Researcher: The target is a bacterial VOC domain-containing protein, or one domain of it: MKNLVSIIEIPTSNFRRAVAFYQAILDIHIEETDMEGTPMGLFPSEGDVVSVVLIHGSEYVPTVDGARVYLNAGDDLDIVLNRVVPNGGKVVVPKTEISPDMGFFAMFLDTEGNKLGLYSRS

The starting binder is a nanobody: EVQLVESGGGLVQPGGSLTLSCAASGFSSIPFTMAWYRQAPGKKRELVAGISISGKANYMDSVKGRFTISRDNAKNSVYLQMNSLRAEDTAVYYCAALAFRGNLKLYWGQGTLVTVSS

Co-folded model of the target and the binder:
């Protein structure tokens, strides 16, 4: 079996604001780096599985459209979702059960105007 | 296995200079970015300077004009020339490399201490 996703790029218009937002809601450290003059914020990852990065540049335009990324919110996504509004985001869909076997999701807007999901089992 | 080994740290007086070196090994391809980070006691680690494969460098504002980053792609080595050192530059300096190995990650050295003190 293959993991078909290697890198997910989340566009930012204000790079440091985006870093602060995601660090606060996820309670993580985002490592900042630069690639050919392009600021990047690397989310923590374990092993050689999918990289999620915040990225800033003229071709990286935040949007509510396109592919939907659901972030792993651990055991209970409300822990993350409850931090969204205090940190400048917006809740679009509150914690909602998918089915008894699949767990829960929510949707939010980040400080940049991207629409993302959250997923948790309980 | 990937290794990054820093050297060149030490004690220096304010206004002095140091050169940090880092040798990288175990990468199957040249890292996209080589960089220096620093962490002072009680503070978060911060990017000091980075340099791309093509040699394009970037610096944090507080070190511009004082620090110069360079790399030698043939040796997978990166250097940080630190001039006009200040007490606020005191930190553990970490070499890092941004590379793709199944995903995109930063790889870290163990750090070298720079102390700027009278």
């Amino acid at each position: 079996m293959k993991n078909l996703v290697s890198i997910i790029e989340i566009p930012t218009s204000n790079f440091r604001r985006a870093v602060a937002f995601y660090q606060a809601i996820l309670d993580i450290h985002i490592e900042e780096t630069d690639m050919e003059g392009t600021p990047m914020g690397l989310f923590p990852s374990e092993g050689d599985v999918v990289s999620v990065v915040l990225i800033h540049g003229s071709e990286y335009v935040p949007t509510v459209d396109g592919a939907r990324v659901y972030l792993n919110a651990g055991d209970d996504l409300d822990i993350v979702l409850n931090r969204v509004v205090p940190n400048g985001g917006k809740v679009v869909v509150p914690k909602t059960e998918i089915s008894p076997d699949m767990g829960f999701f929510a949707m939010f807007l980040d400080t940049e105007g991207n629409k993302l999901g959250l997923y948790s089992r309980s | 296995e990937v290794q990054l080994v820093e050297s060149g740290g030490g004690l220096v007086q304010p206004g002095g200079s140091l050169t940090l070196s880092c040798a990288a090994s175990g990468f199957s391809s040249i890292p996209f970015t080589m960089a220096w980070y620093r962490q002072a006691p009680g503070k978060k680690r911060e990017l000091v300077a980075g340099i791309s494969i093509s040699g394009k460098a970037n610096y944090m504002d507080s070190v511009k004009g004082r620090f110069t980053i360079s790399r030698d792609n043939a040796k997978n080595s990166v250097y940080l020339q630190m001039n006009s050192l200040r007490a606020e530059d005191t930190a553990v300096y970490y070499c890092a490399a941004l590379a793709f190995r199944g995903n995109l990650k930063l790889y870290w050295g163990q750090g070298t201490l720079v102390t700027v003190s009278s």

Where do they meet?

Modeller: The structures and binding outcomes here are computational estimates, and none has been measured. Numbering is sequential along each chain, and residues are the binder's unless marked as the target's.

The site follows a target strand from Glu31 to Met35 into a loop at Glu36. It also includes the target's hydrophobic Ile7 and Leu42 and its stretch from Ser45 to Ser51. Of the binding loops, CDR1 lies against the strand, CDR2 surrounds target Glu36, and CDR3 covers the rest. Framework Tyr37 hydrogen-bonds to the strand.

Researcher: Call the best design so far the parent. What do Ser52Thr and Leu104His do to it?

Modeller: Predicted binding is reduced. In the parent, Ser52 in CDR2 hydrogen-bonds to target Glu36, and the backbone of Leu104 in CDR3 bonds to target Ser51. An extra methyl or a polar ring might disturb these bonds, but the variant has no reliable pose to confirm that.

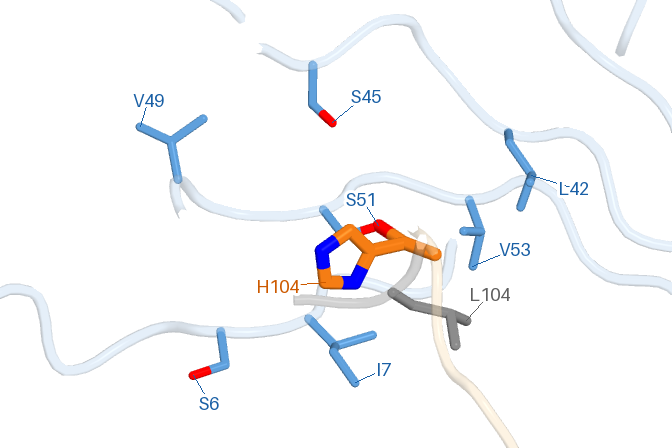
Leu104His near target Leu42, Val49 and Ser51, with the old side chain gray, the new one orange and target residues blue. Dashes in these pictures mark polar contacts in a single prediction; the text counts only contacts that most of the models share.

Researcher: What about Ile53Thr, Asn103Thr and Leu104Asn?

Modeller: The calculation strongly disfavors them. Ile53 only grazes target Glu36, but Asn103 hydrogen-bonds to target Ser51 and to the backbone of target Val49. The shorter threonine may not reach, and asparagine removes hydrophobic bulk at 104, though the new contacts are uncertain.

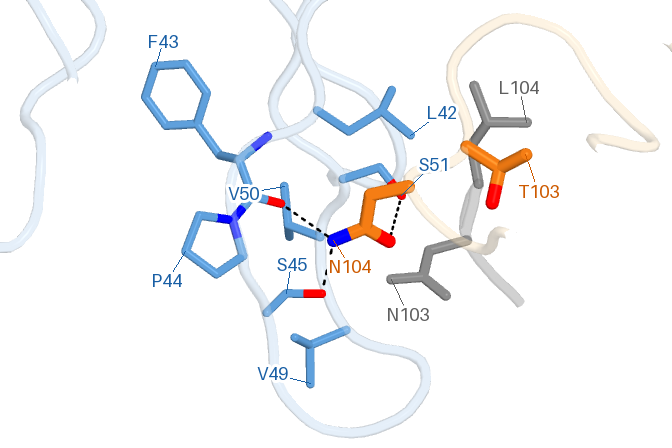
Leu104Asn and Asn103Thr beside target Leu42, Ser45, Val49 and Ser51.

Researcher: And Ile53Val, Leu98Ile and Leu104Lys?

Modeller: Predicted affinity is much lower, with no dependable binding geometry. The parent's Leu98, in CDR3, rests against target Met35. Isoleucine branches closer to the backbone and may fit poorly, while lysine brings a charge near hydrophobic target surface.

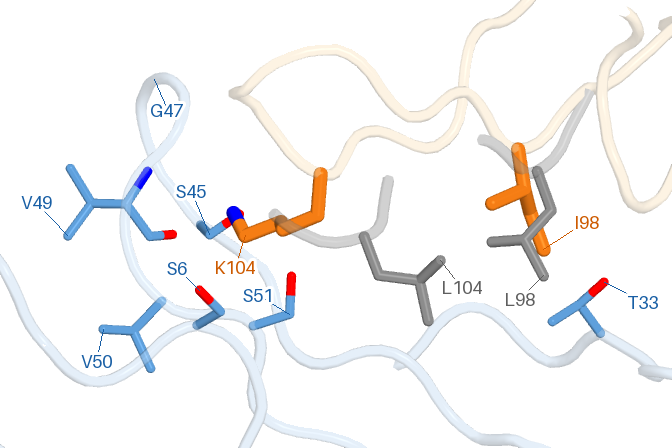
Leu104Lys and Leu98Ile laid onto the parent's pose, near target Thr33, Val49 and Ser51.

Researcher: How do Thr33Asn, Ser54Arg and Arg101Thr fare?

Modeller: They are disfavored by the calculation. Thr33 in CDR1 hydrogen-bonds to the backbone of target Asp34, Ser54 bonds to target Glu36, and Arg101 brushes target Asp48. Two bonding residues change at once, and without a trustworthy pose the cause stays open.

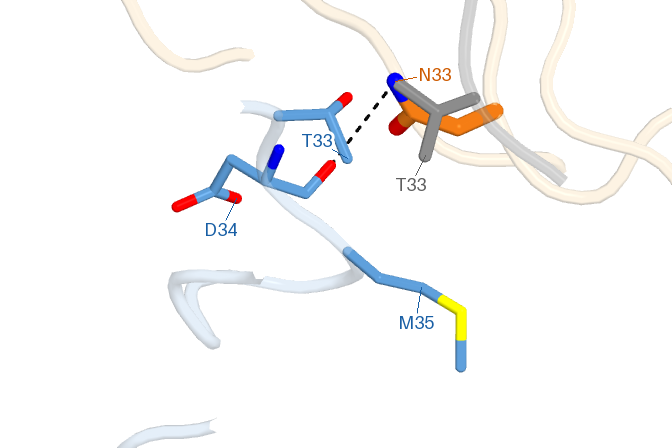
Thr33Asn beside target Thr33, Asp34 and Met35.

Researcher: What happens with Ser54Thr, Phe100Tyr and Leu104Ile?

Modeller: Predicted affinity is lower. The parent's Phe100 lies against target Ser6 and Ile7. These swaps keep a hydroxyl at 54, a ring at 100 and a hydrophobe at 104, so finer shape may matter, but the variant's placement is too uncertain to say where.

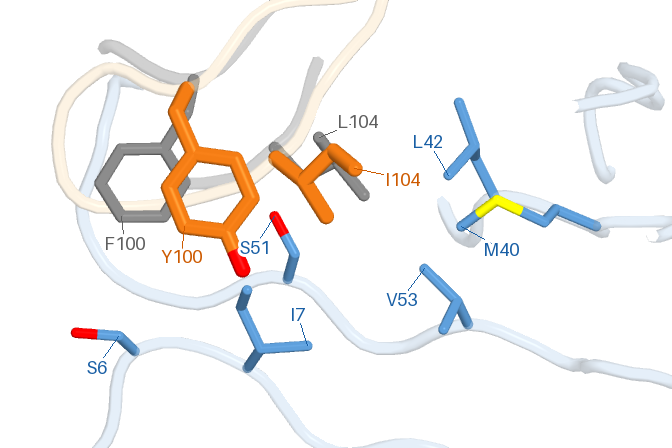
Leu104Ile and Phe100Tyr with target Ser6, Ile7, Leu42 and Ser51.

Researcher: Suppose the swaps are Ser52Lys, Gly102Tyr and Leu106Ile?

Modeller: Predicted binding is greatly reduced, and no clear pose emerges. Lysine complements target Glu36 in charge but may be too long for Ser52's place. Tyrosine adds bulk where Gly102 skims target Ser6 and Asp48, and isoleucine could spoil Leu106's fit against target Glu31 and Leu42.

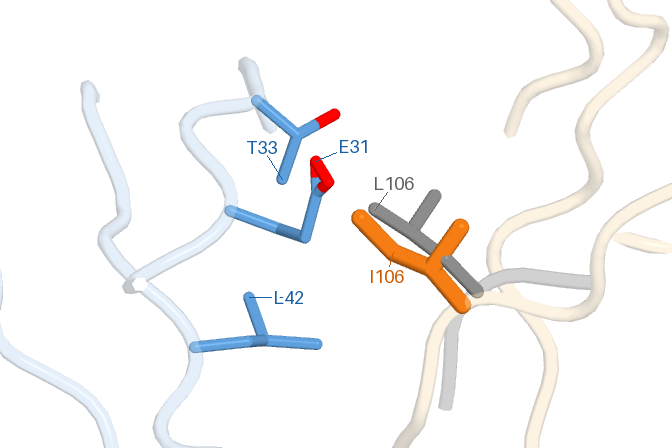
Leu106Ile beside target Glu31, Thr33 and Leu42.

Researcher: What about Phe32Leu with Phe100Tyr?

Modeller: That pair is strongly disfavored by the calculation. The parent's rings cover target Met35 from position 32 and target Ser6 and Ile7 from position 100. Losing one ring or adding a hydroxyl to the other could alter that packing, but the new contacts are unresolved.

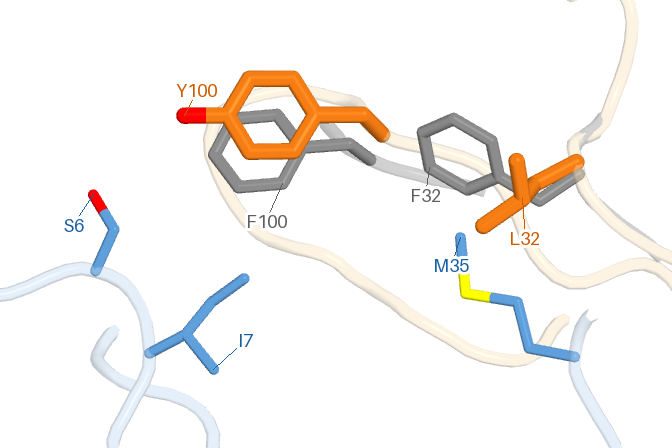
Phe100Tyr and Phe32Leu laid onto the parent's pose, with target Ser6, Ile7 and Met35.

Researcher: And Thr33Leu, Arg101Pro and Lys105Arg?

Modeller: Predicted affinity is far lower, without a settled pose. Leucine lacks Thr33's hydrogen-bonding hydroxyl. Arg101 and Lys105 make only glancing contact with the target's Ser45 to Asp48 loop, but proline restricts the backbone and might distort CDR3.

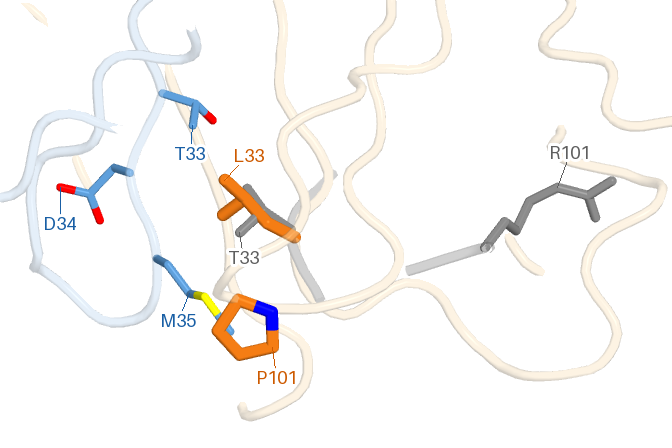
Thr33Leu and Arg101Pro laid onto the parent's pose, with target Thr33, Asp34 and Met35.

Researcher: How about Lys56Met, Phe100Thr, Arg101Val and Leu106Val?

Modeller: Predicted binding is sharply reduced. Lys56 lies against target Glu36, and methionine removes its complementary charge. Threonine and valine are smaller than Phe100 and Leu106, so they may leave target Ile7 and Leu42 poorly covered. That is inferred from the parent, since the variant cannot be placed reliably.

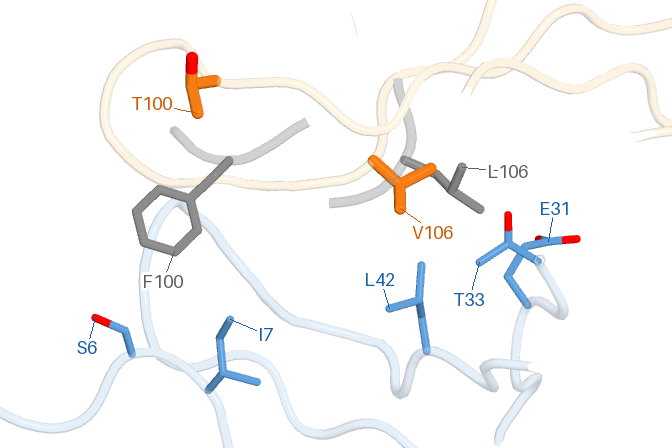
Leu106Val and Phe100Thr laid onto the parent's pose, with target Ser6, Ile7, Glu31 and Leu42.

Researcher: What comes of Ile30Leu, Thr33Leu, Ser54Arg and Lys105Arg?

Modeller: Predicted binding is improved, and this variant becomes the parent. Leu33 trades the hydrogen bond to target Asp34 for hydrophobic packing against target Met35. Arg54 replaces serine's hydrogen bond with a salt bridge to target Glu36. Position 30 still has no steady contact, and 105 stays peripheral.

Elsewhere, Asn58 gains a bond to the backbone of target Gly37, while Leu98 loses its packing with target Met35 and Asn103 its contacts with target Asp48 and Ser51. Leu33 and Arg54 plausibly help, though neither is isolated and each also appears in a disfavored variant. Their companions there, such as Pro101 or Asn33, may account for the difference.

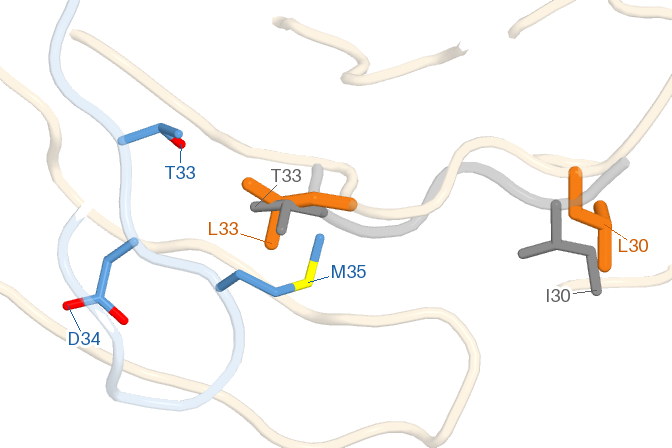
Thr33Leu and Ile30Leu with target Thr33, Asp34 and Met35.

Researcher: On that parent, what do Phe32Met and Asn58Thr do?

Modeller: The calculation favors them, and both are carried forward. In this parent Phe32 only grazes target Met35, whereas Met32 packs against it, perhaps because a flexible chain fits better beside Leu33. Thr58 in CDR2 keeps asparagine's contact with target Glu36 but gives up the bond to target Gly37. Better packing may outweigh that loss, though the two effects cannot be separated.

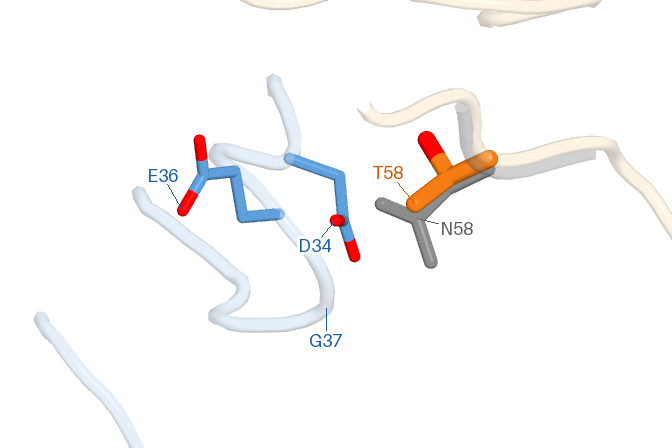
Asn58Thr beside target Asp34, Glu36 and Gly37.

Researcher: And Ser52Arg, Phe100Met and Leu104Phe?

Modeller: Predicted affinity is much lower, and the pose is uncertain. Arginine, like lysine earlier, may crowd the spot where Ser52 bonds to target Glu36. Methionine removes the ring over target Ser6 and Ile7, and phenylalanine at 104 could shift the backbone that bonds to target Ser51.

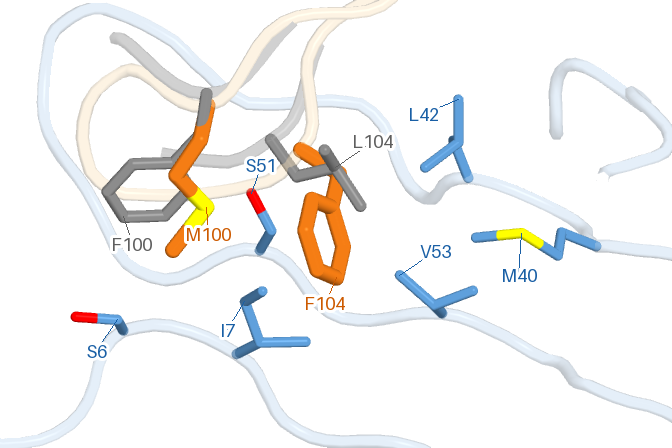
Leu104Phe and Phe100Met laid onto the parent's pose, with target Ser6, Ile7, Leu42 and Ser51.

Researcher: What happens with Met32Val, Lys56His, Phe100Thr and Asn103Gln?

Modeller: They are heavily disfavored by the calculation. The parent's Asn103 now hydrogen-bonds to target Ser45 and the backbones of target Gly47 and Val49, a network that a longer glutamine may not fit. The other swaps shorten side chains that touch target Met35, Glu36 and Ile7. With no credible pose, any of them could be responsible.

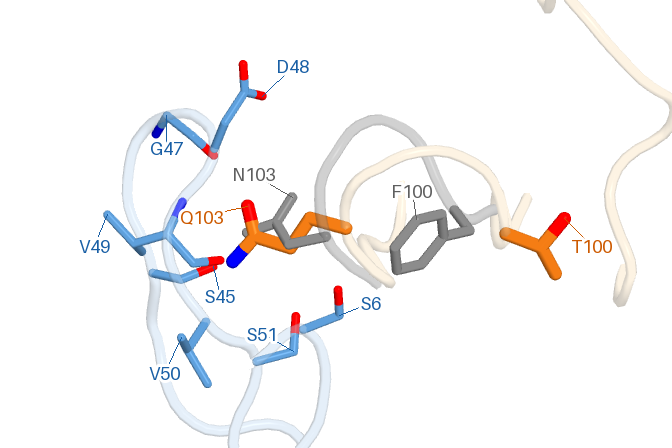
Asn103Gln and Phe100Thr laid onto the parent's pose, with target Ser6, Ser45, Gly47 and Val49.

Researcher: How do Arg54Met, Leu98Ile and Leu106Asn fare?

Modeller: Predicted binding is greatly reduced. Methionine cannot keep Arg54's salt bridge to target Glu36, and asparagine puts a polar amide where Leu106 meets target Leu42. Leu98 has only light contact with target Met35 and Leu42 here. The changes at 54 and 106 are plausible causes, but the variant's contacts are unknown.

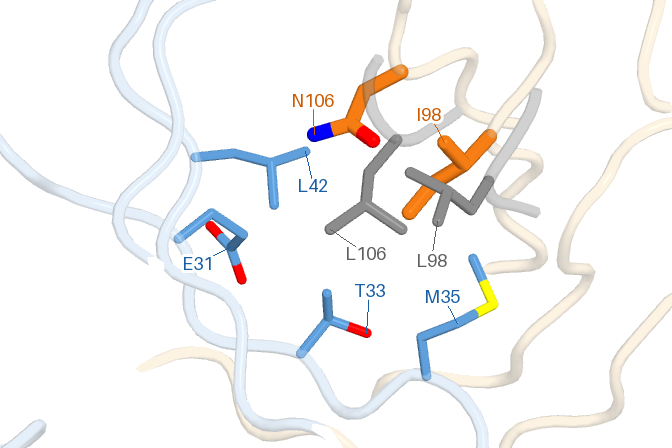
Leu106Asn and Leu98Ile with target Glu31, Thr33, Met35 and Leu42.

Researcher: What about Leu33Ala, Lys56Arg and Leu106Ile?

Modeller: Predicted affinity is far lower, with no well-defined complex. Alanine is probably too short to reach target Met35 as Leu33 does. Arginine keeps the charge beside target Glu36 but changes its shape, and isoleucine again alters the branching against target Glu31 and Leu42.

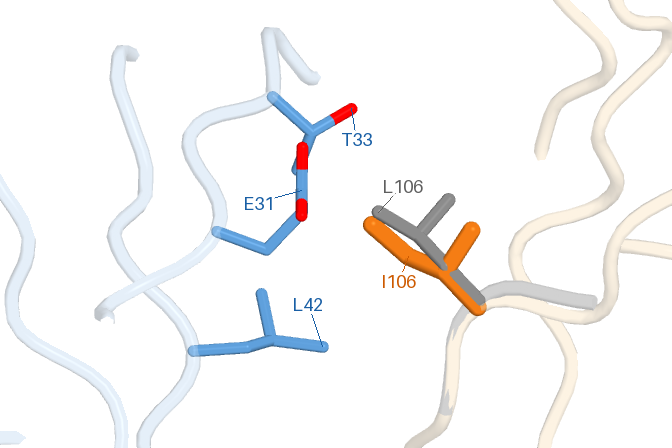
Leu106Ile near target Glu31, Thr33 and Leu42.

Researcher: Suppose the swaps are Met34Leu, Phe100Tyr and Arg101Glu?

Modeller: Predicted affinity is higher, making this the new parent. Position 34 has no steady target contact before or after. Tyr100 covers target Ser6 and Ile7 as phenylalanine does, and Glu101 still only brushes target Asp48, despite now sharing its charge. Leu106 shifts its packing from target Glu31 to target Thr33, framework Leu47 loses its packing with that threonine, and Asn103 loses its bond to target Val49.

These contacts don't explain the gain. The outcome does show that Tyr100, present in two disfavored variants, is acceptable in this setting.

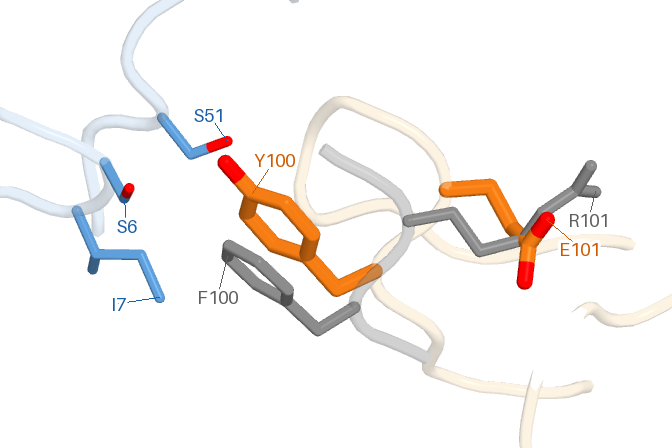
Phe100Tyr and Arg101Glu with target Ser6, Ile7 and Ser51.

Researcher: And Ser28Thr, Ile53Asn and Gly102Lys?

Modeller: Predicted binding is improved, and all three are kept. Positions 28 and 53 make no lasting target contact in either design. The parent's Gly102 has a backbone-to-backbone hydrogen bond with target Val49, whereas Lys102 lies against target Gly47 and Asp48. Its positive charge may suit that acidic loop, though no salt bridge is modelled and the swap is not isolated. Framework Trp108 also gains a hydrogen bond to target Glu31.

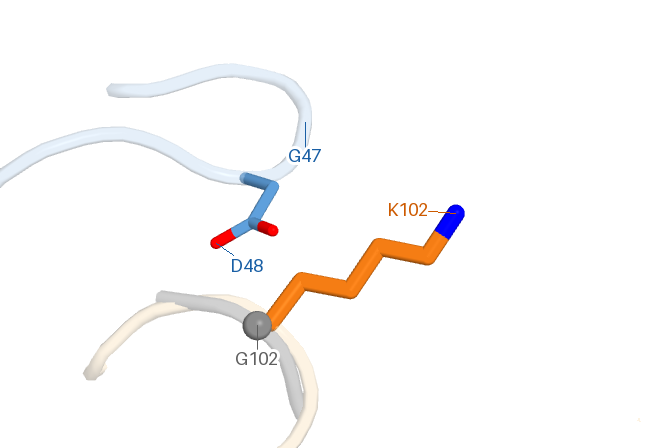
Gly102Lys beside target Gly47 and Asp48.

Researcher: Which design is best overall?

Modeller: That last variant, which the calculation strongly favors over the start and whose interface is confidently predicted: EVQLVESGGGLVQPGGSLTLSCAASGFTSLPMLLAWYRQAPGKKRELVAGISNRGKATYMDSVKGRFTISRDNAKNSVYLQMNSLRAEDTAVYYCAALAYEKNLRLYWGQGTLVTVSS

It carries Ser28Thr, Ile30Leu, Phe32Met, Thr33Leu and Met34Leu in CDR1, Ile53Asn, Ser54Arg and Asn58Thr in CDR2, and Phe100Tyr, Arg101Glu, Gly102Lys and Lys105Arg in CDR3.

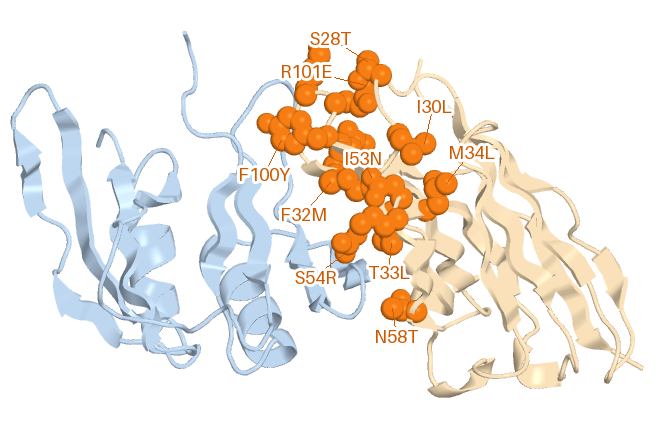
The whole final complex, with the target pale blue, the binder pale orange and side chains that differ from the start as orange spheres.

Researcher: So what does this target want from a binder?

Modeller: The predictions favor surrounding target Glu36 with a small hydrogen-bonding serine at 52, a salt-bridging arginine at 54, and packing from Lys56 and Thr58. For hydrophobic cover they favor leucine at 33 against target Met35, an aromatic ring at 100 over target Ser6 and Ile7, and leucines at 98, 104 and 106 around target Leu42. At the target's Ser45 to Asp48 loop, they favor Asn103 for hydrogen bonds with Lys102 alongside. Framework Tyr37, Leu47 and Trp108 hold the target strand in the model, though no variant tests them.

The calculation disfavors variants that enlarge Ser52, remove the ring at 100, put proline at 101, or replace Lys56, Asn103 or any of those three CDR3 leucines, even with a close relative. Every variant combines several swaps, so these are patterns in the predictions rather than proven effects of single residues.